Scientist: What is the target, and where does the binder sit?

Colleague: It is a YbhB/YbcL family Raf kinase inhibitor-like protein. The site consists mostly of loops, several containing proline, with a few strand residues.

Scientist: The target sequence is: MAFNITTTAFENAKAIPKDHTCDGEDLSPRIRWDGEPKGTVSFALIMEDPDAPGGTFCHWIVYNLPPDCHELEKIIPKKKHLDNEAIQGKNDFGKIGYNGPCPPPGTEHRYFFRIFALKKKLPPEGINSLEEFYSAIDGSKLDEAEYMGKYYRNK

The starting 65-residue minibinder is: QRDKLSPKEQIEYLADLQPRGPEKLIENFLKEYKKNPEEYRAAVEEALGDPKLREIAEKLKKLMQ

The predicted pose of the binder on its target:
């Protein structure tokens, strides 16, 4: 089975419900993954928007998810240290944890959820941007998978 | 492809996002300001006259000084 990431909140390449966006309660969706290669020591997950003005925009960074962890429940609390010892980084709003789609009104952006299977744990400090995240996983990635949702904002 | 926003559109978007703390977008605005100071300064001055945009426009004006 290939490494994969899924959610029941929306179909791949389809609309993200408002409850997971700035037009609703801005709550993280339930995320599941499976099929990682042997030797996986930790997982990391990000959500990013490559369509944002000014460059790819980070919505979520989670890392040091344990190798026996295959799910993030919906509504992950907005705090740095999670109960399973996973760590959330700062997103590009400057907040810890998840902030959902909020594209300019009248536009539609793509939001990529990416899961990484890593052969090591990452340092618990210093990962507060996509640049720092990608630098931290360099040379340690065993596999990755993605799931994409879209969100259009009326105006 | 990546959205391209005029300086005025950027200010409007920043105002829309303001409760969330749009740090990266403010940094990008200031970076573009340094490349095109006249255009960005004119957009901020126009925004100061709009009640919906005044708060963010005042913040940007201070950061641009």
């Amino acid at each position: 089975m290939a490494f994969n990431i899924t959610t029941t909140a929306f179909e791949n390449a389809k609309a993200i419900p408002k409850d997971h966006t700035c037009d609703g309660e801005d709550l993280s969706p339930r995320i599941r993954w499976d099929g990682e290669p042997k030797g996986t020591v930790s997982f990391a997950l990000i959500m990013e928007d490559p369509d944002a003005p000014g460059g790819t925009f980070c919505h979520w960074i989670v890392y040091n998810l344990p190798p026996d962890c295959h799910e993030l429940e919906k509504i992950i609390p907005k705090k740095k240290h999670l109960d399973n010892e996973a760590i959330q980084g700062k997103n590009d709003f400057g907040k810890i944890g998840y902030n959902g789609p909020c594209p300019p009104p009248g536009t539609e952006h793509r939001y990529f959820f990416r899961i990484f299977a890593l052969k090591k744990k990452l340092p618990p400090e210093g990962i507060n941007s996509l640049e720092e995240f990608y630098s931290a996983i360099d040379g340690s990635k065993l596999d990755e998978a993605e799931y994409m949702g879209k969100y259009y904002r009326n105006k | 492809q990546r959205d391209k926003l005029s300086p005025k559109e950027q200010i409007e978007y920043l105002a829309d996002l303001q409760p969330r703390g749009p740090e990266k977008l403010i940094e990008n605005f200031l970076k573009e300001y340094k490349k095109n100071p006249e255009e960005y300064r004119a957009a901020v001055e126009e925004a100061l006259g709009d009640p919906k945009l005044r708060e963010i426009a005042e913040k940007l004006k201070k950061l641009m000084q």

Colleague: Every structure and effect here comes from a computer prediction, with nothing measured in a lab. Each variant is compared with the parent sequence, the best design up to that point.

Scientist: Does L5R make the binder weaker?

Colleague: Yes, it is predicted to be weaker. The binder's loop residue Leu5 rests against target Pro53, and with arginine no reliable binding arrangement emerges. A charged side chain probably suits that nonpolar ring poorly.

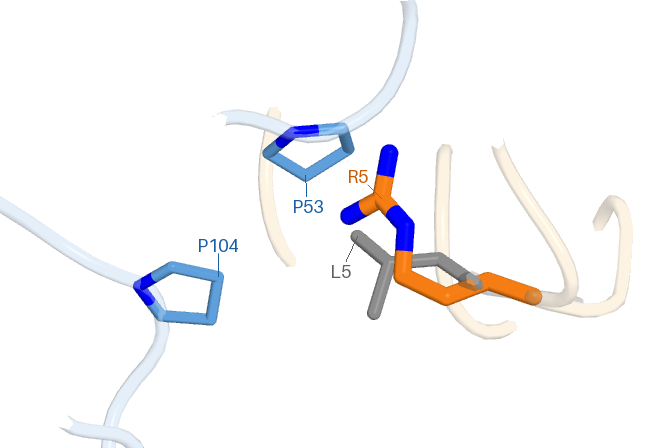
L5R near target Pro53 and Pro104, with the old side chain gray, the new one orange and target residues blue. Dashes in these pictures mark polar contacts in a single prediction; some don't hold up in repeat predictions, and the text doesn't count them.

Scientist: Where does K24D stand relative to the parent sequence?

Colleague: Far behind in predicted binding. Lys24, in the binder's second helix, lies against target Phe57, forms a salt bridge with Asp92 and hydrogen-bonds to the Thr56 backbone. The variant has no dependable placement, plausibly because aspartate is too short and puts negative charge near Asp92.

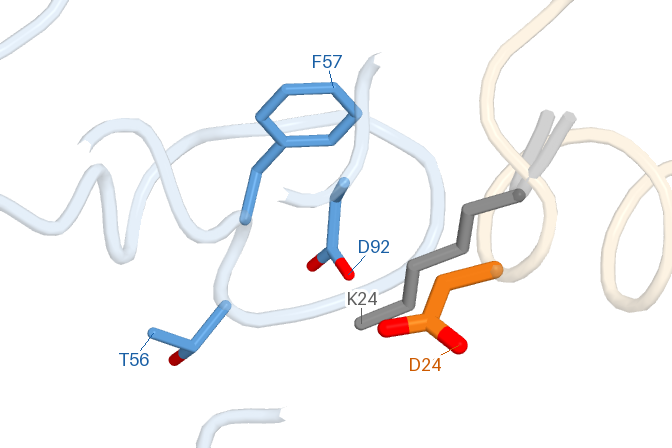
K24D with target Thr56, Phe57 and Asp92.

Scientist: Is D3H likely to strengthen binding?

Colleague: No, it is predicted to be neutral, so Asp3 stays. This binder loop residue touches target Pro53 and hydrogen-bonds to His109. Histidine trades those contacts for Thr107 but keeps a backbone-to-backbone hydrogen bond with Asp51, which needs no particular side chain.

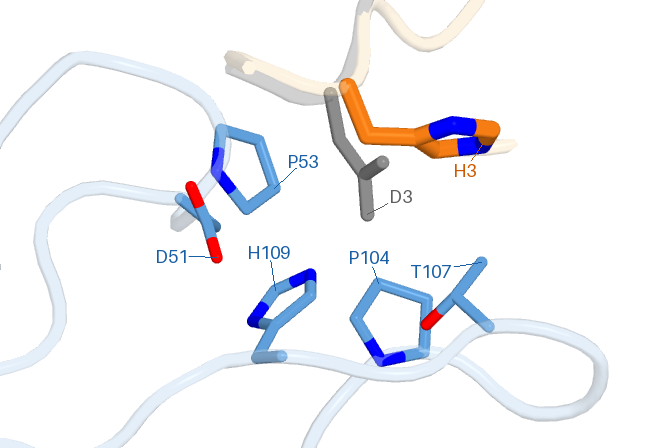
D3H with target Asp51, Pro53, Pro104, Thr107 and His109.

Scientist: Is Y13M a weaker or stronger partner?

Colleague: Much weaker, according to the prediction. Tyr13, in the binder's first helix, nestles against target Pro53, Pro103 and Pro104 and hydrogen-bonds to the Cys102 backbone. With methionine, the complex becomes uncertain. Aromatic rings stack well on prolines, so being hydrophobic may not be enough.

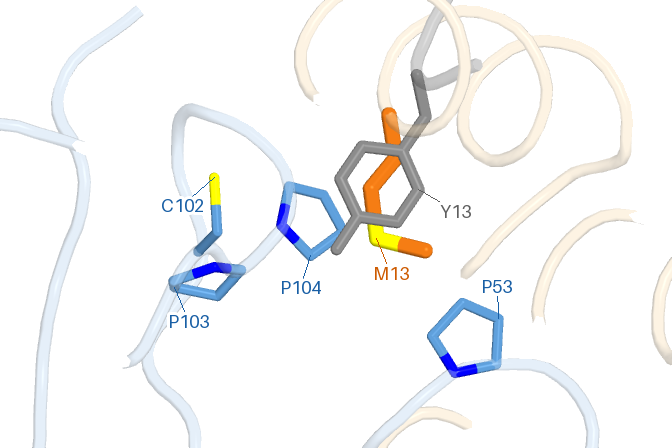
Y13M with target Pro53, Cys102, Pro103 and Pro104.

Scientist: Is R2I a neutral mutation?

Colleague: Yes, computed binding is about the same, and Arg2 stays. In the binder's opening loop, arginine touches target Ala52 and Gly55, while isoleucine touches Pro53 and Gly55. The charge seems dispensable.

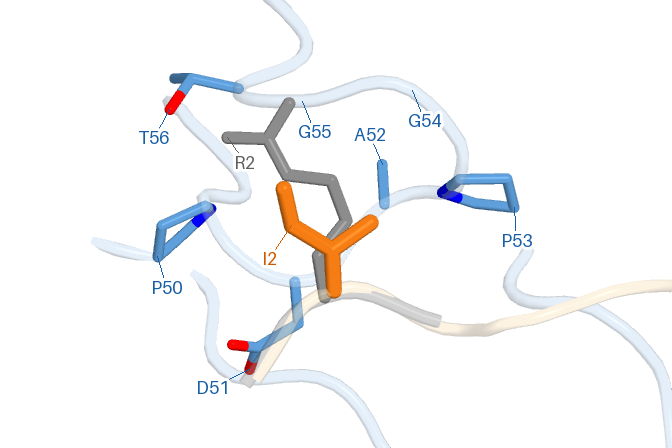
R2I beside the target stretch from Pro50 to Thr56.

Scientist: Does the binder attach better after Y13Q?

Colleague: No, it is expected to attach far less well, and the model cannot place it reliably. Glutamine can form hydrogen bonds but has no ring to lay against the target's prolines. Together with methionine, this suggests that tyrosine's flat shape matters.

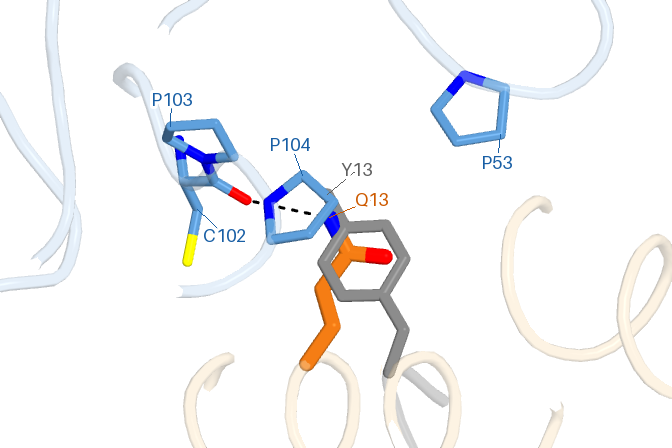
Y13Q with target Pro53, Cys102, Pro103 and Pro104.

Scientist: Does L25F weaken binding?

Colleague: No, it is predicted to be much stronger, and it joins the parent sequence. Leu25, in the binder's second helix, touches only target Phe57. Phenylalanine also reaches Pro53, so its larger ring probably bridges the two nonpolar surfaces. Elsewhere, binder Leu5 gains target Pro104, binder Tyr13 loses Pro53, and binder Leu17 draws back from Phe93 and Cys102.

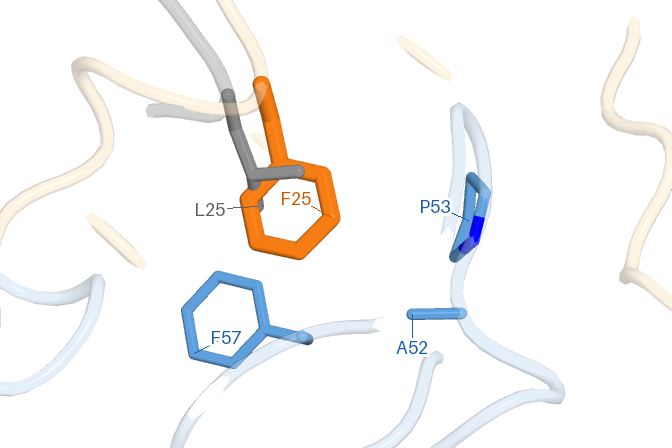
L25F with target Ala52, Pro53 and Phe57.

Scientist: How does L17T compare with this parent sequence?

Colleague: Its predicted binding falls far behind. Leu17, in the binder's first helix, now only grazes target Phe93 and Cys102. Threonine makes no lasting contact, and binder Phe25 loses target Pro53. Those contacts hardly explain so large a drop. Perhaps leucine supports the binder's shape, since threonine is smaller and less comfortable in helices.

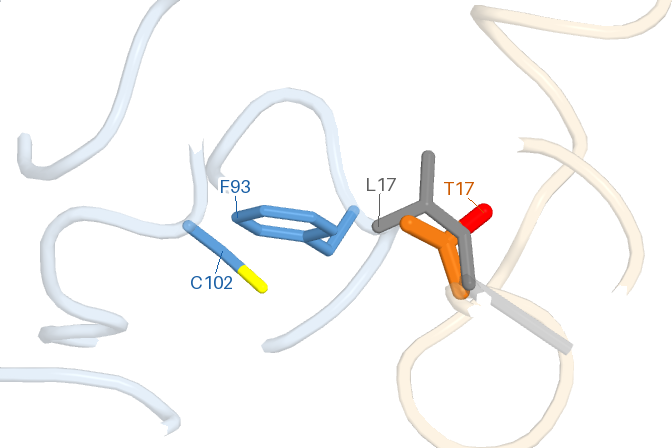
L17T with target Phe93 and Cys102.

Scientist: Is D16E likely to strengthen binding?

Colleague: Yes, the prediction improves, and the parent sequence takes Glu16. Both acids form a salt bridge from the binder's first helix to target Arg153, while binder Leu5 loses target Pro53 in the variant. The contacts don't explain the gain, though glutamate's longer reach and greater helix preference could help.

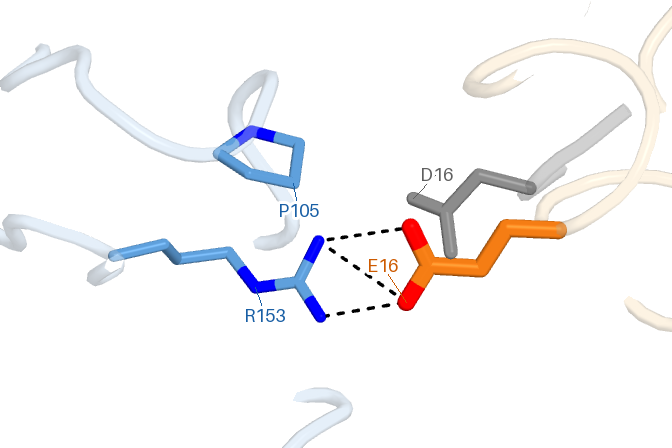
D16E with target Pro105 and Arg153.

Scientist: Is D3N a weaker or stronger partner?

Colleague: Neither, in the model, so it is not kept. Binder Asp3 now touches target Thr107 and hydrogen-bonds to His109. Asparagine holds no lasting contact, which suggests those interactions contribute little.

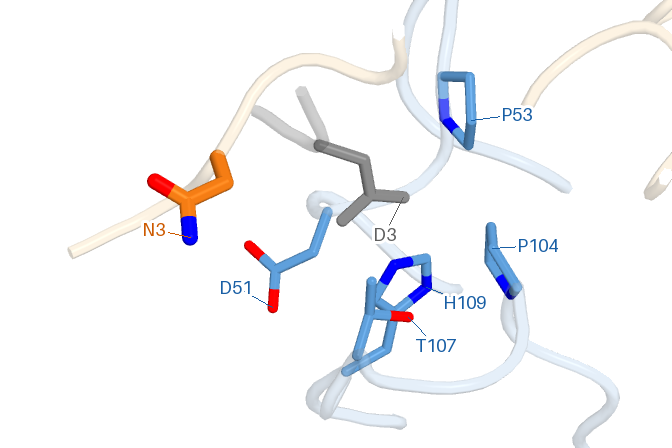
D3N with target Asp51, Pro53, Pro104, Thr107 and His109.

Scientist: Is P19R neutral for binding?

Colleague: No, it is predicted to be highly detrimental. Pro19, late in the binder's first helix, just brushes target Lys95. Arginine makes a backbone hydrogen bond to that lysine, and binder Asp3 gains target Pro53, so the contacts don't account for the loss. Proline's rigidity may shape the coming turn, or the added positive charge may be unwelcome.

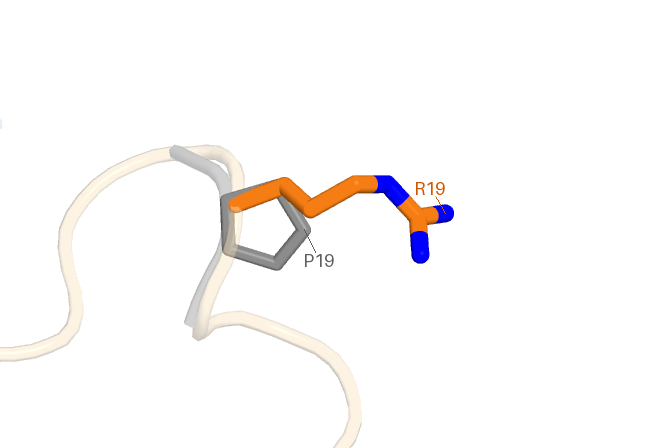
P19R, with no target residue close enough to be drawn.

Scientist: With R2S, E16Q, R20Y and N28T together, does the binder attach better?

Colleague: No, modelled binding is far weaker. Arg20, in the binder's first helix, forms a salt bridge with target Asp26, hydrogen-bonds to the Gly100 backbone, and touches Cys22, Phe93, Asn99 and Cys102. Tyrosine keeps only Cys22 and Phe93, adding a hydrogen bond to the Cys22 backbone.

Binder Gln16 touches target Pro105 and replaces the Arg153 salt bridge with a hydrogen bond. Binder Ser2 bonds to the target's Ala52 backbone, and binder Thr28 touches Gly54 as asparagine does. Losing two salt bridges is a plausible cause, but no single mutation can be blamed.

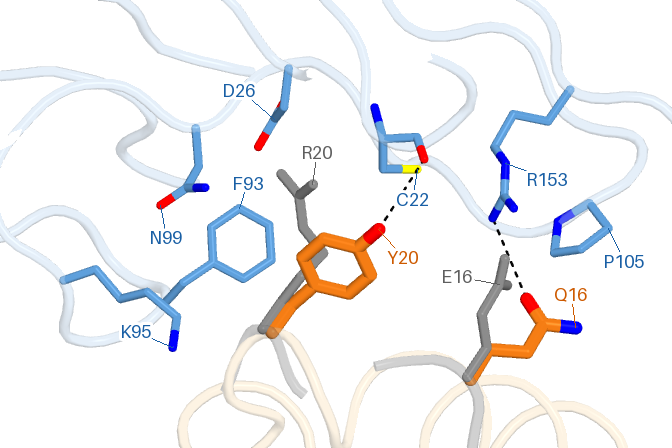
R20Y and E16Q with target Cys22, Asp26, Phe93, Lys95, Asn99, Pro105 and Arg153.

Scientist: Do D3A, L5K, Y13G and K24R together make a weaker binder?

Colleague: Yes, far weaker by prediction, with no trustworthy complex. In the parent sequence, Asp3 meets target Thr107 and His109, Leu5 meets Pro104, Tyr13 meets Cys102 and the adjoining prolines, and Lys24 meets Phe57 and Asp92. Removing the tyrosine ring is a likely contributor, given the earlier variants, but this combination cannot tell us whether K24R alone is tolerated.

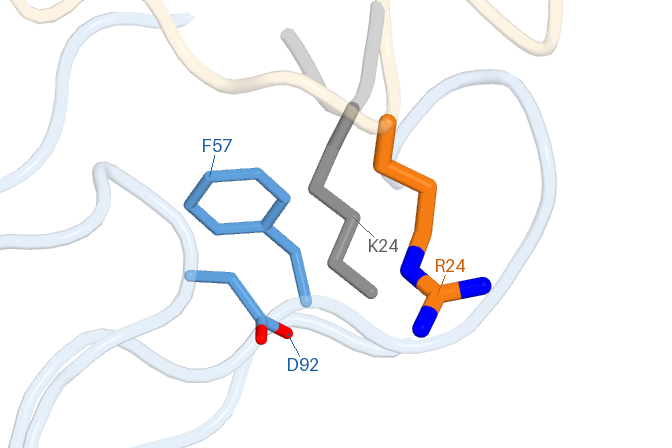
K24R with target Phe57 and Asp92, with the variant laid onto the earlier design's pose.

Scientist: Where does D3Y stand?

Colleague: Level with the parent sequence in predicted binding, so it is left out. Tyrosine keeps the contact with target Thr107 and loses His109. Binder position 3 appears indifferent to quite varied side chains.

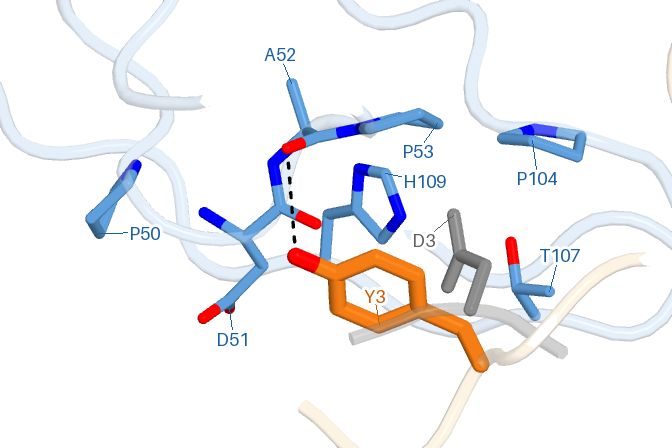
D3Y with target Pro50 through Pro53, Pro104, Thr107 and His109.

Scientist: Are D3N, Q10L, L14I and N28H together likely to strengthen binding?

Colleague: Yes, computed binding improves, and all four enter the parent sequence. In the binder's second helix, Asn28 touches only target Gly54, whereas histidine also reaches Pro53. Binder Leu5 regains Pro53 too, while binder Asn3 gives up Thr107 and His109 and only skims Glu108. Positions 10 and 14, in the first helix, have no sustained target contact before or after.

Another ring against Pro53 could explain the gain, but so could changes within the helix. D3N alone is predicted to be neutral, and the other three are not separated.

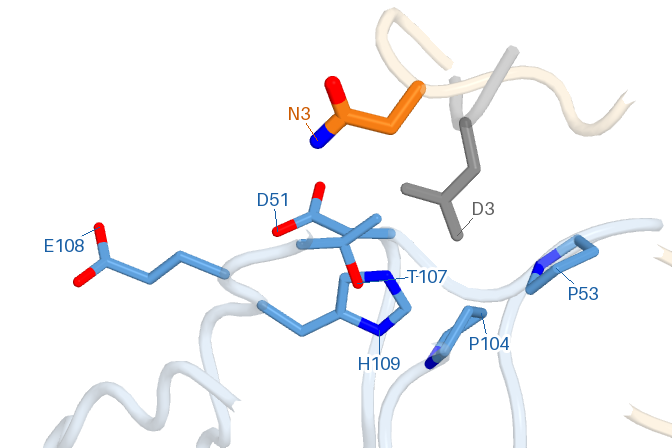
D3N with target Asp51, Pro53, Pro104, Thr107, Glu108 and His109.

Scientist: Is L5K a weaker or stronger partner?

Colleague: Weaker, the prediction suggests. Lysine still touches target Pro53 and Pro104, as leucine does, though binder Arg20 loses target Asn99. As with L5R, a flexible, charged side chain seems a poorer match for proline rings, even when it reaches them.

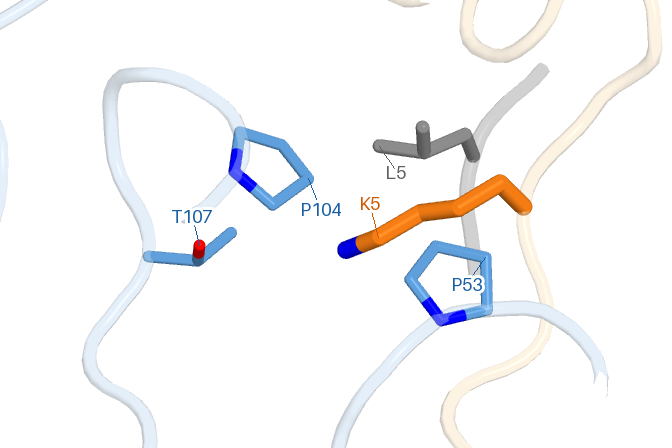
L5K with target Pro53, Pro104 and Thr107.

Scientist: Is the combination of Y13P, E16R, G21E and F25V neutral?

Colleague: No, predicted binding suffers greatly, and no convincing complex forms. In the binder, proline removes the Tyr13 ring and may disrupt the helix, while Arg16 brings like charge toward target Arg153. Glutamate replaces a flexible loop glycine that grazes target Phe93, and valine is probably too small to span target Pro53 and Phe57. Their separate shares are unknown.

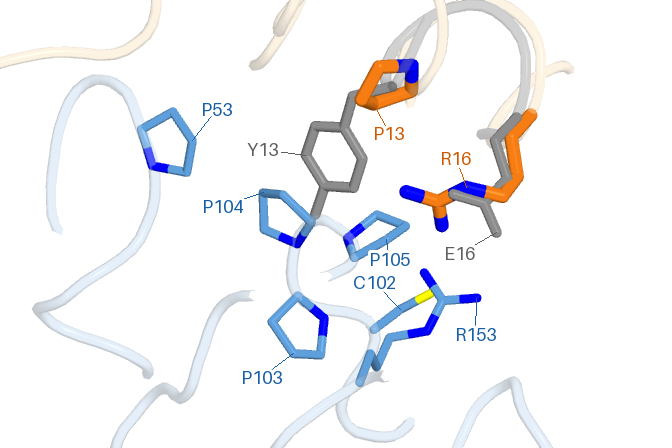
Y13P and E16R with target Pro53, Cys102 through Pro105 and Arg153, with the variant laid onto the earlier design's pose.

Scientist: Does the binder attach better after R20M?

Colleague: No, it is predicted to attach far less well. Methionine keeps none of arginine's contacts, including the salt bridge to target Asp26 and the hydrogen bond to Gly100. The binder shifts: its Tyr13 picks up target Pro53, its Leu17 picks up Cys102, and its Lys24 trades Phe57 for the Thr56 backbone. Arginine's charged, hydrogen-bonding tip appears to anchor the arrangement.

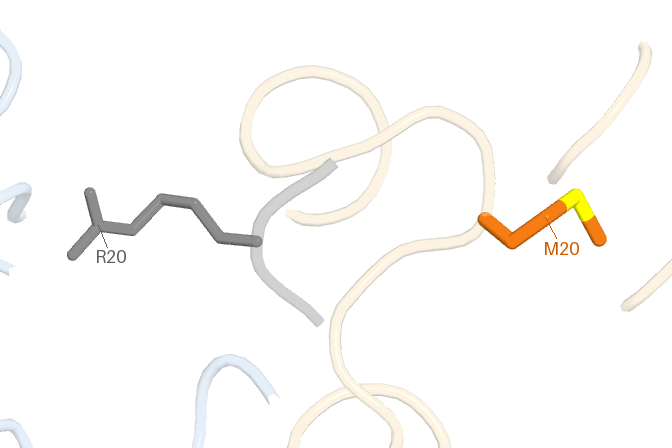
R20M, with the old binder laid onto the new pose and no target residue close enough to be drawn.

Scientist: Which design is best overall?

Colleague: The one carrying D3N, Q10L, L14I, D16E, L25F and N28H. It is predicted to bind far better than the starting design, with a confidently modelled interface.

Its sequence is: QRNKLSPKELIEYIAELQPRGPEKFIEHFLKEYKKNPEEYRAAVEEALGDPKLREIAEKLKKLMQ

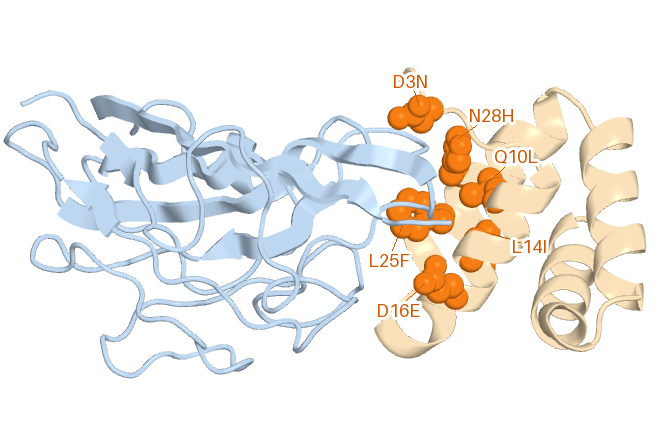
The final complex, with the target pale blue, the binder pale orange and side chains that differ from the start as orange spheres.

Scientist: So what does this target want from a binder?

Colleague: The predictions favor rings and nonpolar side chains against its prolines. Binder Tyr13 covers target Pro103 and Pro104 and bonds to the Cys102 backbone, Phe25 spans Pro53 and Phe57, and Leu5 meets Pro53 and Pro104. Binder His28 also lies against Pro53 and Gly54, though its own benefit is unproven.

They also favor matched charges: binder Arg20 with target Asp26, and binder Glu16 with target Arg153. Binder Lys24 is favored over aspartate beside target Phe57 and Asp92, although it ends without its original salt bridge. Binder Leu17 and Pro19 are worth keeping despite their sparse contacts, while positions 2 and 3 look tolerant.

The predictions argue against positive charge at binder position 5, losing the aromatic ring at 13, threonine at 17, arginine at 19, an uncharged replacement at 20 and negative charge at 24.